The target is an RNA-binding protein from Chitinibacteraceae.

Target sequence: MSQILLGNIPPEASIDDIRALLQDLGVPGLGEITLAEGLSDRLAALITLDLGDTEAGAVSQQLNGHLWRERMLSCAHTNLGWGQ

Starting minibinder sequence: SMSVADFAAQYSPEEQRKAAKDLMDKAKEMKDKKVLFKFVIQYAAYFMDDEQKEEISKYLVKVAGKEVKKLAKYLKKNIPDFGEFFVNYVKKNQ

The two are predicted to dock like this:
């Protein structure tokens, strides 16, 4: 199970809006979406994916720079292993 | 995709501290602690002030237990700024 950080999210977007975006883009293994509370101008989300690191990296590459609601989304993933 | 450092640079220091706290608290609840620390540790390196880094270092010592030296080596290699902070924290609290 892997995680990605999605940023530059429009402030009016809900978790349901983000889930719909990811589903429409065909993101596989979509799990929990957590918004960082207290951000008001550009939201950030932690997204859990039931995917390996390679596949999550590909998802992150697809999302980074994706134009959504007139904003260019940012997305980060790292393939750093601990104890592997 | 972008690095966690480039991701962090989009936000003001105050936004970074708030986002770090919220995401860290949620990540602590996740089942796979190793995946948790991939982003949380890098996030701490770029979003947190020294007081928050000290609190995270305390938590990491607790979680790592006897593997704390392995964790320090890993952090120094992969997240040098926080890794140096963590090594100094561990030395200070031996």
């Amino acid at each position: 199970m892997s995680q990605i950080l999605l940023g530059n999210i429009p402030p009016e977007a809900s978790i349901d809006d983000i889930r719909a975006l990811l589903q429409d883009l065909g993101v596989p293994g979509l799990g929990e979406i957590t918004l960082a509370e207290g951000l008001s101008d550009r939201l950030a989300a932690l997204i859990t994916l039931d995917l390996g690191d390679t596949e999550a990296g590909a998802v992150s590459q697809q999302l980074n720079g994706h134009l959504w609601r007139e904003r260019m989304l940012s997305c980060a993933h790292t393939n750093l292993g601990w104890g592997q | 995709s972008m690095s966690v450092a480039d991701f962090a640079a989009q936000y003001s220091p105050e936004e970074q501290r708030k986002a770090a706290k919220d995401l860290m608290d949620k990540a602590k609840e996740m089942k796979d602690k190793k995946v948790l620390f991939k982003f949380v540790i890098q996030y701490a390196a770029y979003f947190m002030d020294d007081e928050q880094k000290e609190e995270i270092s305390k938590y990491l010592v607790k979680v790592a237990g006897k593997e704390v030296k392995k964790l320090a080596k890993y952090l120094k290699k992969n997240i040098p700024d926080f890794g140096e902070f963590f090594v100094n924290y561990v030395k200070k609290n031996q």

All structures and binding effects described here come from computation, and none was measured.

## Step 1: Asp22

Changing the binder's aspartate 22 to valine was predicted to stabilize the complex greatly. The starting design had no reliable modelled pose, whereas this variant docked with Val22, in helix 2, against the target's Ala36. A small hydrocarbon probably suits that methyl group better than a carboxylate, which is costly to pull out of water. The variant became the template, the best design so far and the basis for further replacements.

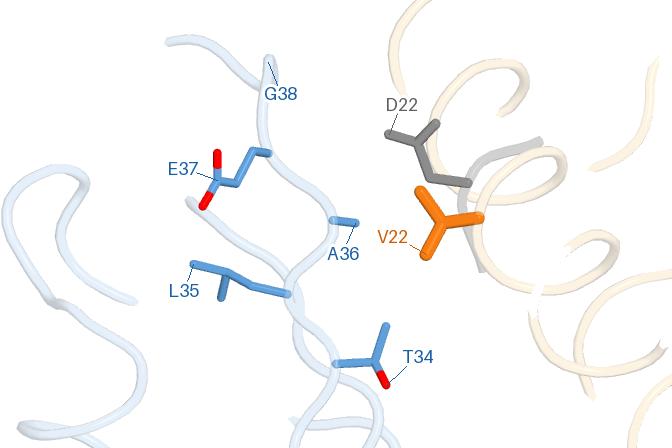
Aspartate 22 to valine, with the old side chain in gray, the new one in orange and target residues Thr34 through Gly38 in blue. Only one of the repeated predictions is pictured each time, with dashes for its possible hydrogen bonds; only those that persist from model to model count as bonds in the text.

## Step 2: Gln42

Glutamine 42 to leucine, in binder helix 3, left the score about level, and the template stood. Both side chains lay against the target's Thr78 and Leu80, but only glutamine hydrogen-bonded to the Leu80 backbone. Leucine's extra nonpolar surface may have offset the missing bond.

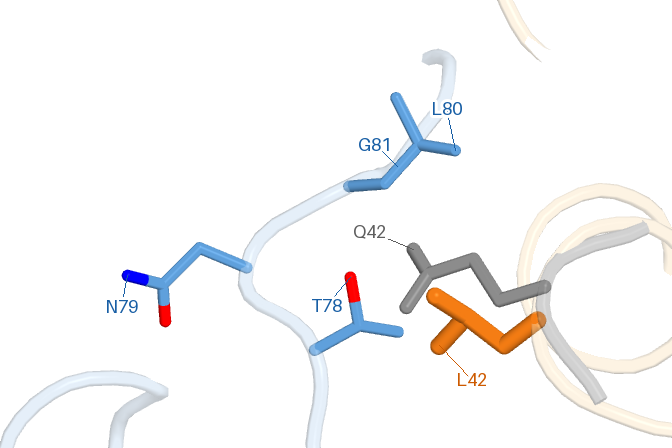
Glutamine 42 to leucine, beside target residues Thr78 through Gly81.

## Step 3: Phe47

The calculation disfavored phenylalanine 47 to tyrosine, so it was not kept. Either ring reached from binder helix 3 to Leu5 on a target strand. The contacts do not explain the loss, though a hydroxyl may be unwelcome in such nonpolar surroundings.

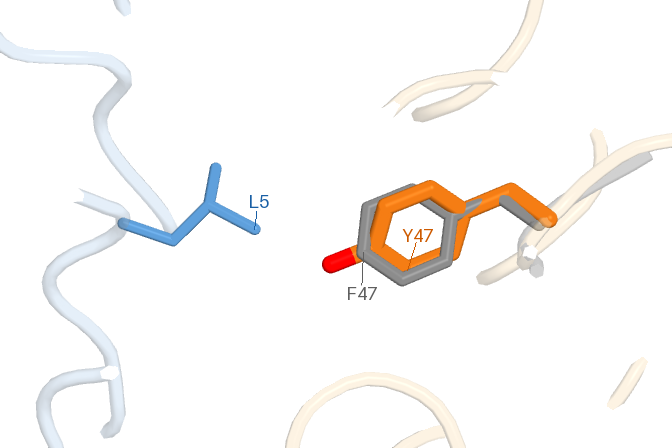
Phenylalanine 47 to tyrosine, next to the target's Leu5.

## Step 4: Tyr74

Tyrosine 74 to phenylalanine, in binder helix 5, was roughly neutral by the score. Removing the hydroxyl cost a hydrogen bond to the target's Gly81 backbone, but the ring stayed on Gly81 and Trp82 and also met Leu80. Elsewhere, binder Tyr11 reached target Ala44. The added packing may have compensated, and the template kept its tyrosine.

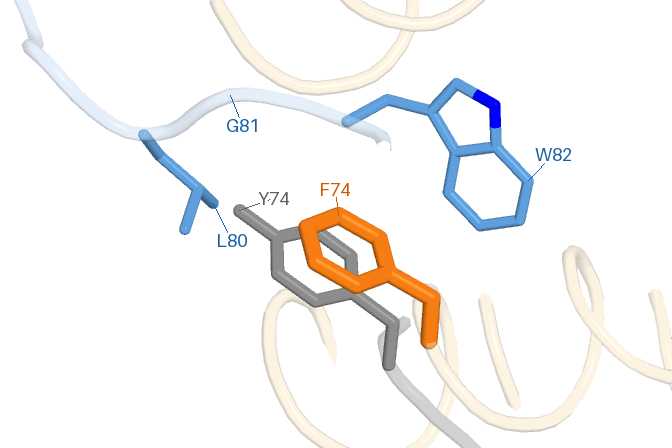
Tyrosine 74 to phenylalanine, with the target's Leu80, Gly81 and Trp82.

## Step 5: Tyr11

Tyrosine 11 to glutamine was predicted to destabilize the complex severely and was dropped. From a binder loop, Tyr11 had hydrogen-bonded to the target backbone at Asn8 and Leu43 while resting against Leu39 and Arg42. The variant could not be placed reliably. Glutamine also forms hydrogen bonds, but probably lacked the reach and broad surface needed here.

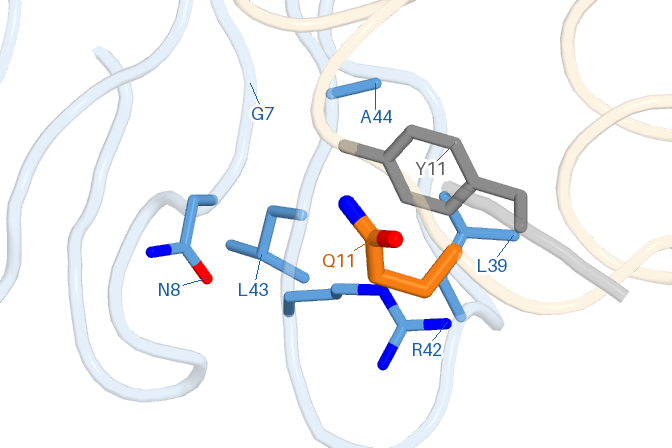
Tyrosine 11 to glutamine, overlaid on the template's pose near the target's Asn8, Leu39, Arg42 and Leu43.

## Step 6: Phe7

Phenylalanine 7 to tyrosine was far inferior by the score and was also discarded. Phe7, in binder helix 1, had nestled among the target's Leu5, Leu6, Gly7, Ala44, Ser74 and Ala76. With tyrosine, no dependable pose emerged. This largely nonpolar site may offer neither room nor a hydrogen-bond partner for an added hydroxyl.

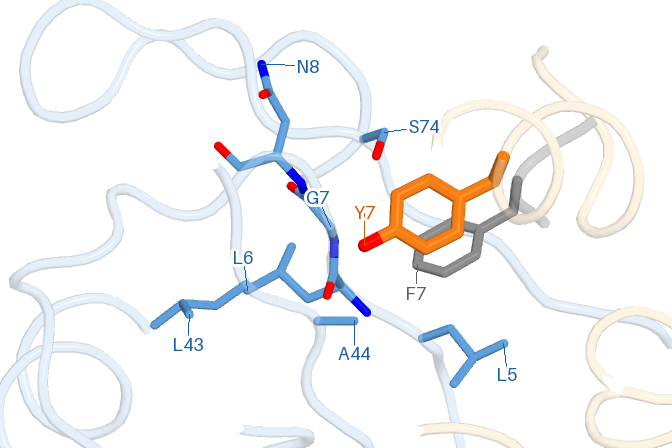
Phenylalanine 7 to tyrosine, overlaid on the template's pose near the target's Leu5, Leu6, Gly7, Ala44 and Ser74.

## Step 7: Phe47

Phenylalanine 47 to isoleucine was disfavored by the calculation, leaving the template unchanged. The shorter, branched side chain lost steady contact with the target's Leu5, suggesting that the ring's reach mattered. Binder Lys38 gained a hydrogen bond to target Ser2, but binder Lys18 and Gln42 lost theirs to the target backbone at Gly38 and Leu80.

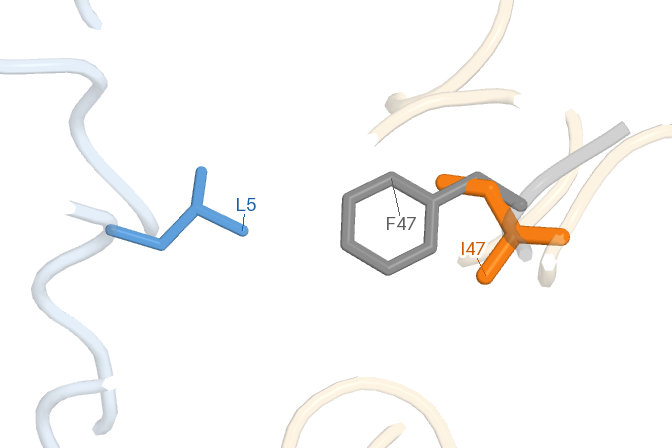
Phenylalanine 47 to isoleucine, with the target's Leu5.

## Step 8: Lys70

Lysine 70 to threonine made little difference to predicted stability and was not adopted. Both residues, in binder helix 5, only grazed the target's Trp82, so there was apparently little to gain or lose.

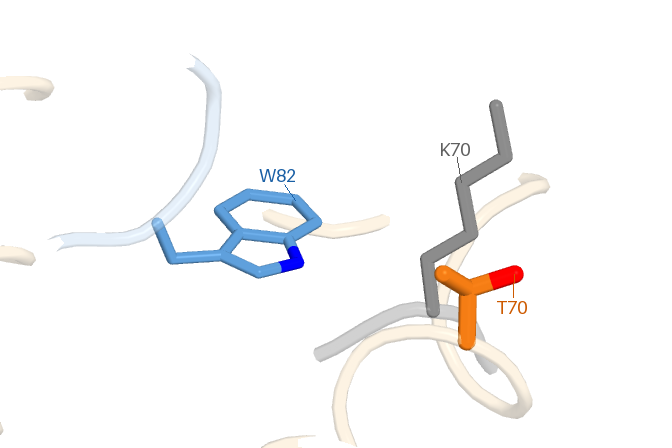
Lysine 70 to threonine, near the target's Trp82.

## Step 9: Ala19

The calculation strongly favored alanine 19 to isoleucine, which joined Val22 in the template. Alanine, in binder helix 2, had scarcely reached the target's Ala36, while isoleucine settled against Leu39 and Ala44. The larger hydrophobic group probably filled an underpacked space.

Other contacts shifted too. Binder Phe7 traded target Ala44 for Cys75, binder Tyr11 left target Leu39, and binder Lys26 met target Leu46.

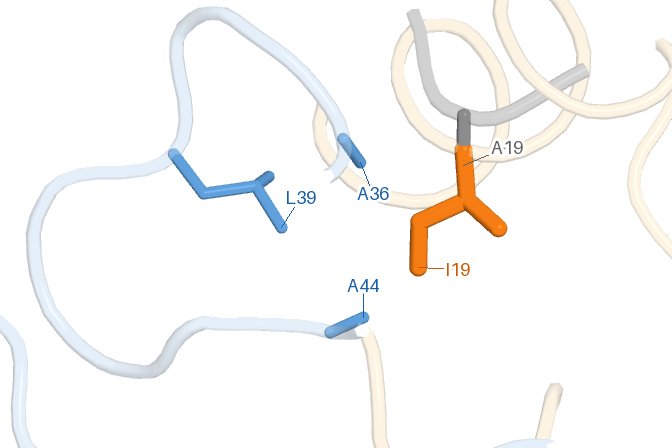
Alanine 19 to isoleucine, among the target's Ala36, Leu39 and Ala44.

## Step 10: Glu67

Glutamate 67 to phenylalanine scored about the same as the new template and was set aside. From its binder loop, glutamate had brushed the target's Trp82, and the ring found no lasting partner. Binder Phe7, Lys26 and Ile41 also lost contact with target Cys75, Thr34 and Trp82, respectively, at no evident cost.

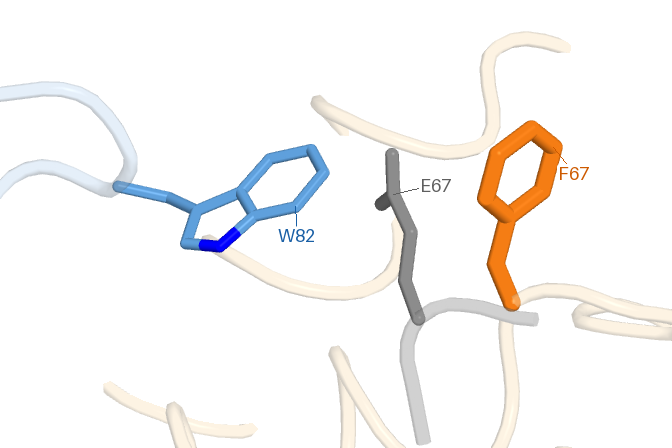
Glutamate 67 to phenylalanine, with the target's Trp82.

## Step 11: Ser1

Serine 1 to tyrosine was predicted to destabilize the complex, so serine stayed. At the binder's N terminus, serine had touched the target's Ser60, while tyrosine spread over Gly57, Ser60, Gln61 and His77. Binder Met2 gained target Ala76, and binder Phe7 lost target Cys75. These changes give no clear cause, but they show that a wider footprint need not score better.

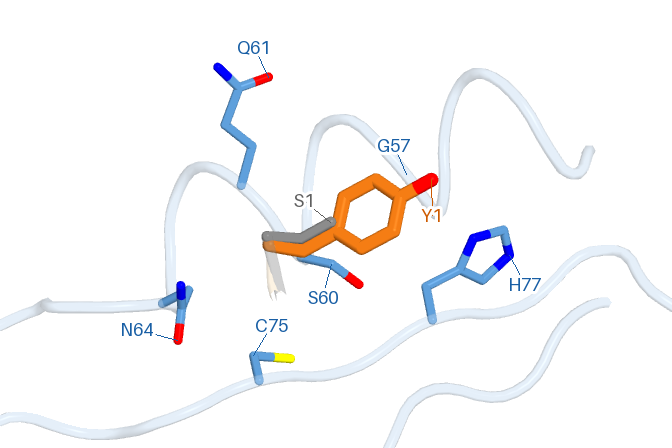
Serine 1 to tyrosine, beside the target's Gly57, Ser60, Gln61 and His77.

## Step 12: Tyr11

Tyrosine 11 to arginine was heavily disfavored by the calculation and went no further. The hydrogen bonds to the target backbone at Asn8 and Leu43 vanished, and a positive charge now sat close to the target's Arg42. Binder Gln10 also lost its hydrogen bond to target Ser74, while binder Phe7 and Ile19 left target Cys75 and Leu39. Repulsion probably contributed, but neutral glutamine had also fared badly, pointing to the loss of tyrosine itself.

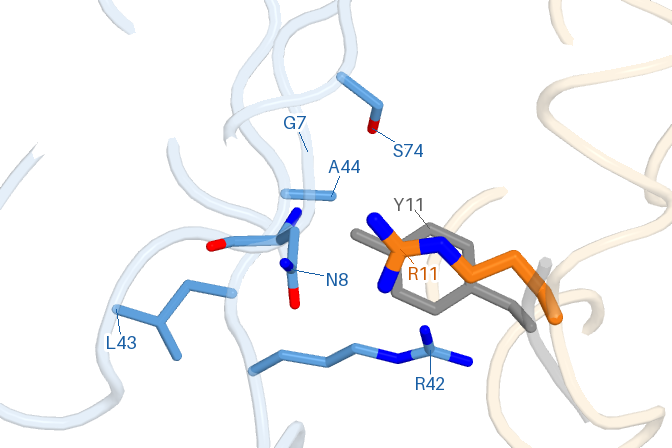
Tyrosine 11 to arginine, near the target's Asn8, Arg42 and Leu43.

## Step 13: Ile79

The score was essentially indifferent to isoleucine 79 to leucine, and the template stood. This binder loop residue loosened its contact with the target's Leu80, while binder Val22 picked up target Thr34. The shifts may have balanced out.

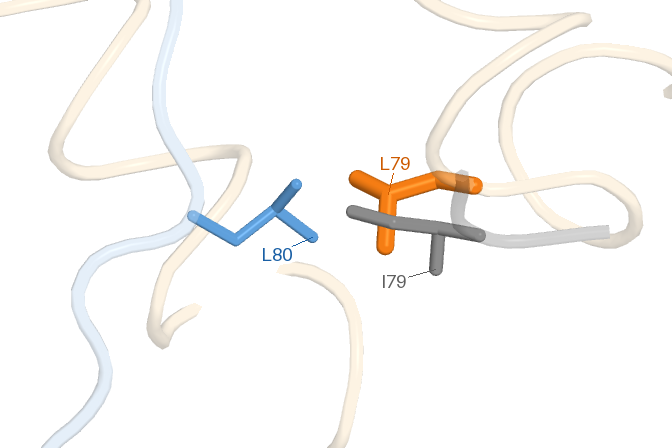
Isoleucine 79 to leucine, next to the target's Leu80.

## Step 14: Ile41

Isoleucine 41 to alanine was superior by the score and entered the template. In binder helix 3, isoleucine had pressed against the target's Leu80 and Trp82, whereas alanine only skimmed Leu80.

Meanwhile, binder Tyr11, Ile19 and Lys34 gained packing with target Ala44, Ala36 and Trp82, respectively. Binder Lys26 left target Thr34, and binder Gln42 lost its hydrogen bond to the target's Leu80 backbone. Removing bulk may have let the surfaces settle together more comfortably, although the contacts alone do not establish that.

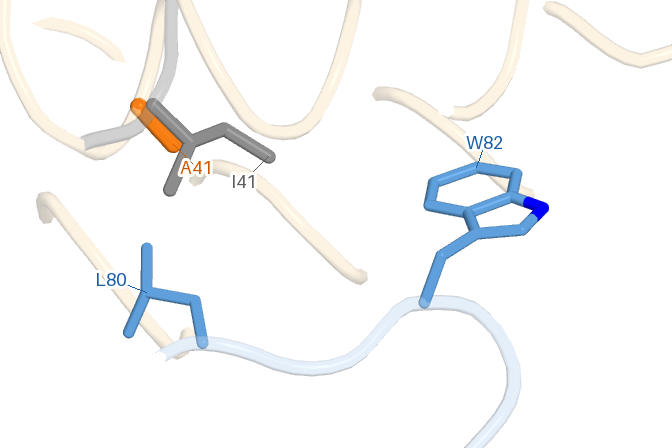
Isoleucine 41 to alanine, with the target's Leu80 and Trp82.

## Step 15: Ser12

Serine 12 to glutamate was neither favored nor disfavored by the calculation, and serine remained. Both residues sat in a binder loop at the fringe of the target's Arg42. Despite the opposite charges, glutamate formed no salt bridge.

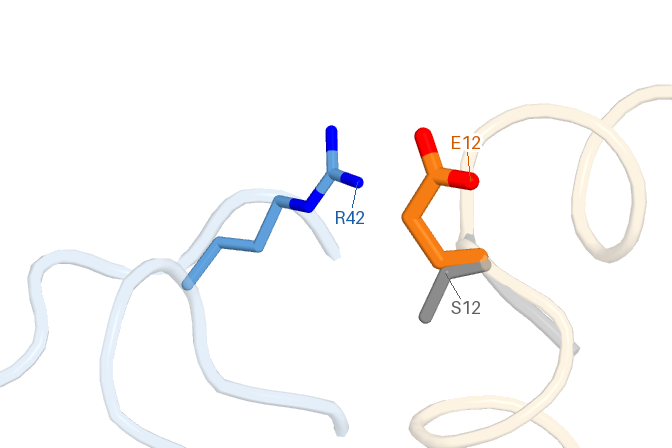
Serine 12 to glutamate, near the target's Arg42.

## Step 16: Phe37

Predicted stability hardly moved with phenylalanine 37 to tryptophan, which was not retained. Either ring, in binder helix 3, leaned on the target's Trp82. Binder Leu71 and Tyr74 lost packing with target Trp82 and Gly81, perhaps cancelling any benefit of the larger ring.

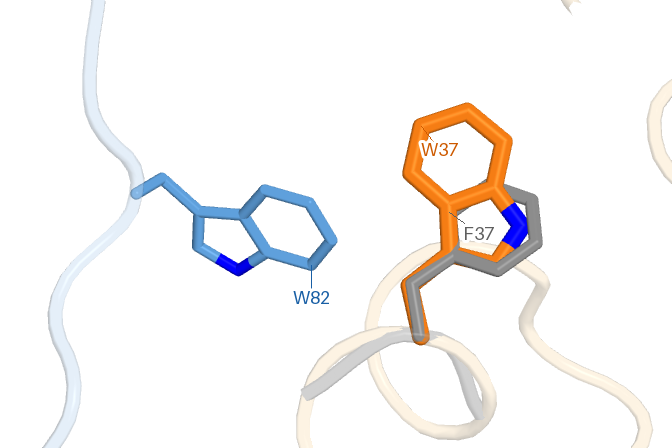
Phenylalanine 37 to tryptophan, beside the target's Trp82.

## Step 17: Lys34

Lysine 34 to glutamine roughly tied with the template by the score and was left out. Both side chains extended from binder helix 3 onto the target's Trp82, suggesting that this contact did not depend on a positive charge.

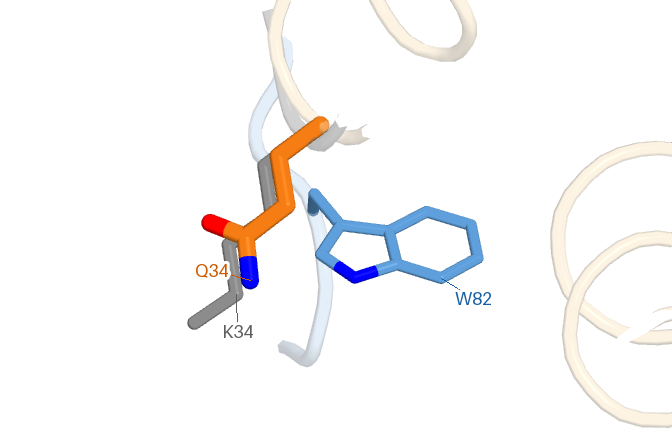
Lysine 34 to glutamine, with the target's Trp82.

## Step 18: Phe39

Phenylalanine 39 to glycine was predicted to destabilize the complex and was rejected. The ring had covered Gln3 and Leu46 on the target's strands, and glycine kept neither contact. Binder Lys38 also lost its hydrogen bond to the target's Leu80 backbone, and binder Tyr43 left target His77. Glycine probably opened a gap and may have loosened binder helix 3.

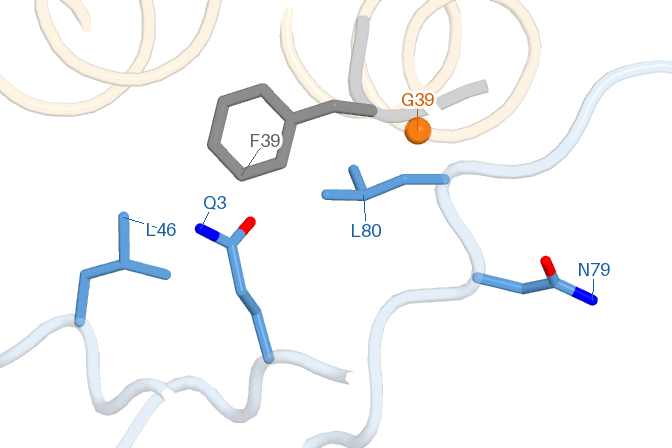
Phenylalanine 39 to glycine, among the target's Gln3, Leu46, Asn79 and Leu80.

## Step 19: Met2

Methionine 2 to phenylalanine brought no appreciable change in the score, so methionine stayed. In the binder's opening loop, Met2 had touched the target's Ser74 and made a backbone-to-backbone hydrogen bond with Cys75. Phenylalanine lay against target Asn64, Ser74 and Cys75 without that bond, while binder Ser1 and Ile19 left target Gln61 and Ala36. Gains and losses apparently evened out.

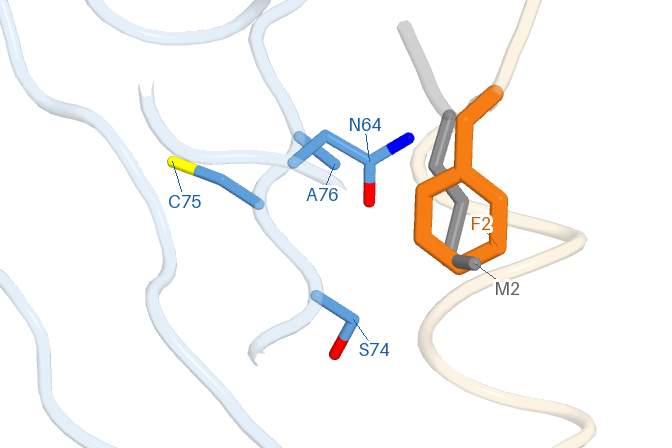
Methionine 2 to phenylalanine, beside the target's Asn64, Ser74, Cys75 and Ala76.

## What the target wants

The best design of the series carried Ile19, Val22 and Ala41. It was far superior to the start by the score and had a confidently predicted interface.

Final sequence: SMSVADFAAQYSPEEQRKIAKVLMDKAKEMKDKKVLFKFVAQYAAYFMDDEQKEEISKYLVKVAGKEVKKLAKYLKKNIPDFGEFFVNYVKKNQ

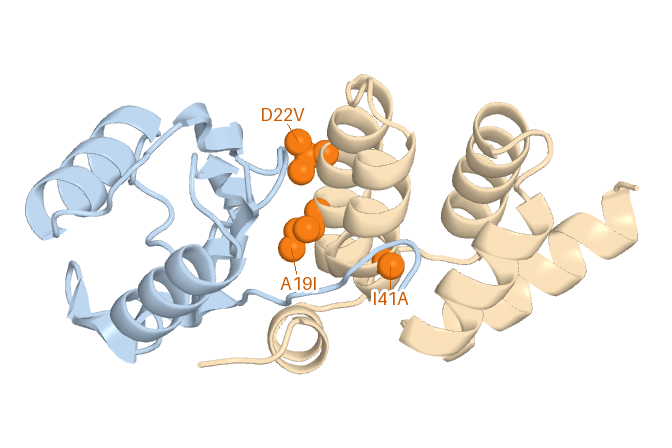
The final complex, with the target in pale blue, the binder in pale orange and the side chains that differ from the start as orange spheres.

The predictions favored aliphatic side chains on binder helix 2, with Ile19 and Val22 covering the target's patch of Ala36, Leu39 and Ala44. They also favored keeping the binder's aromatic anchors: Phe7 and Phe47 around target Leu5, Phe39 over target Gln3 and Leu46, and Tyr11 hydrogen-bonded to the target backbone. Near the target's Leu80 and Trp82, small alanine was preferred to isoleucine at binder position 41, while positions 34, 37, 42, 70, 74 and 79 tolerated the replacements tried.

On the binder, the calculations argued against aspartate at 22, a hydroxyl on Phe7 or Phe47, tyrosine at the N terminus, and giving up the ring at 11, 39 or 47. Overall, they favored side chains that matched each site in shape and polarity over those that merely added bulk.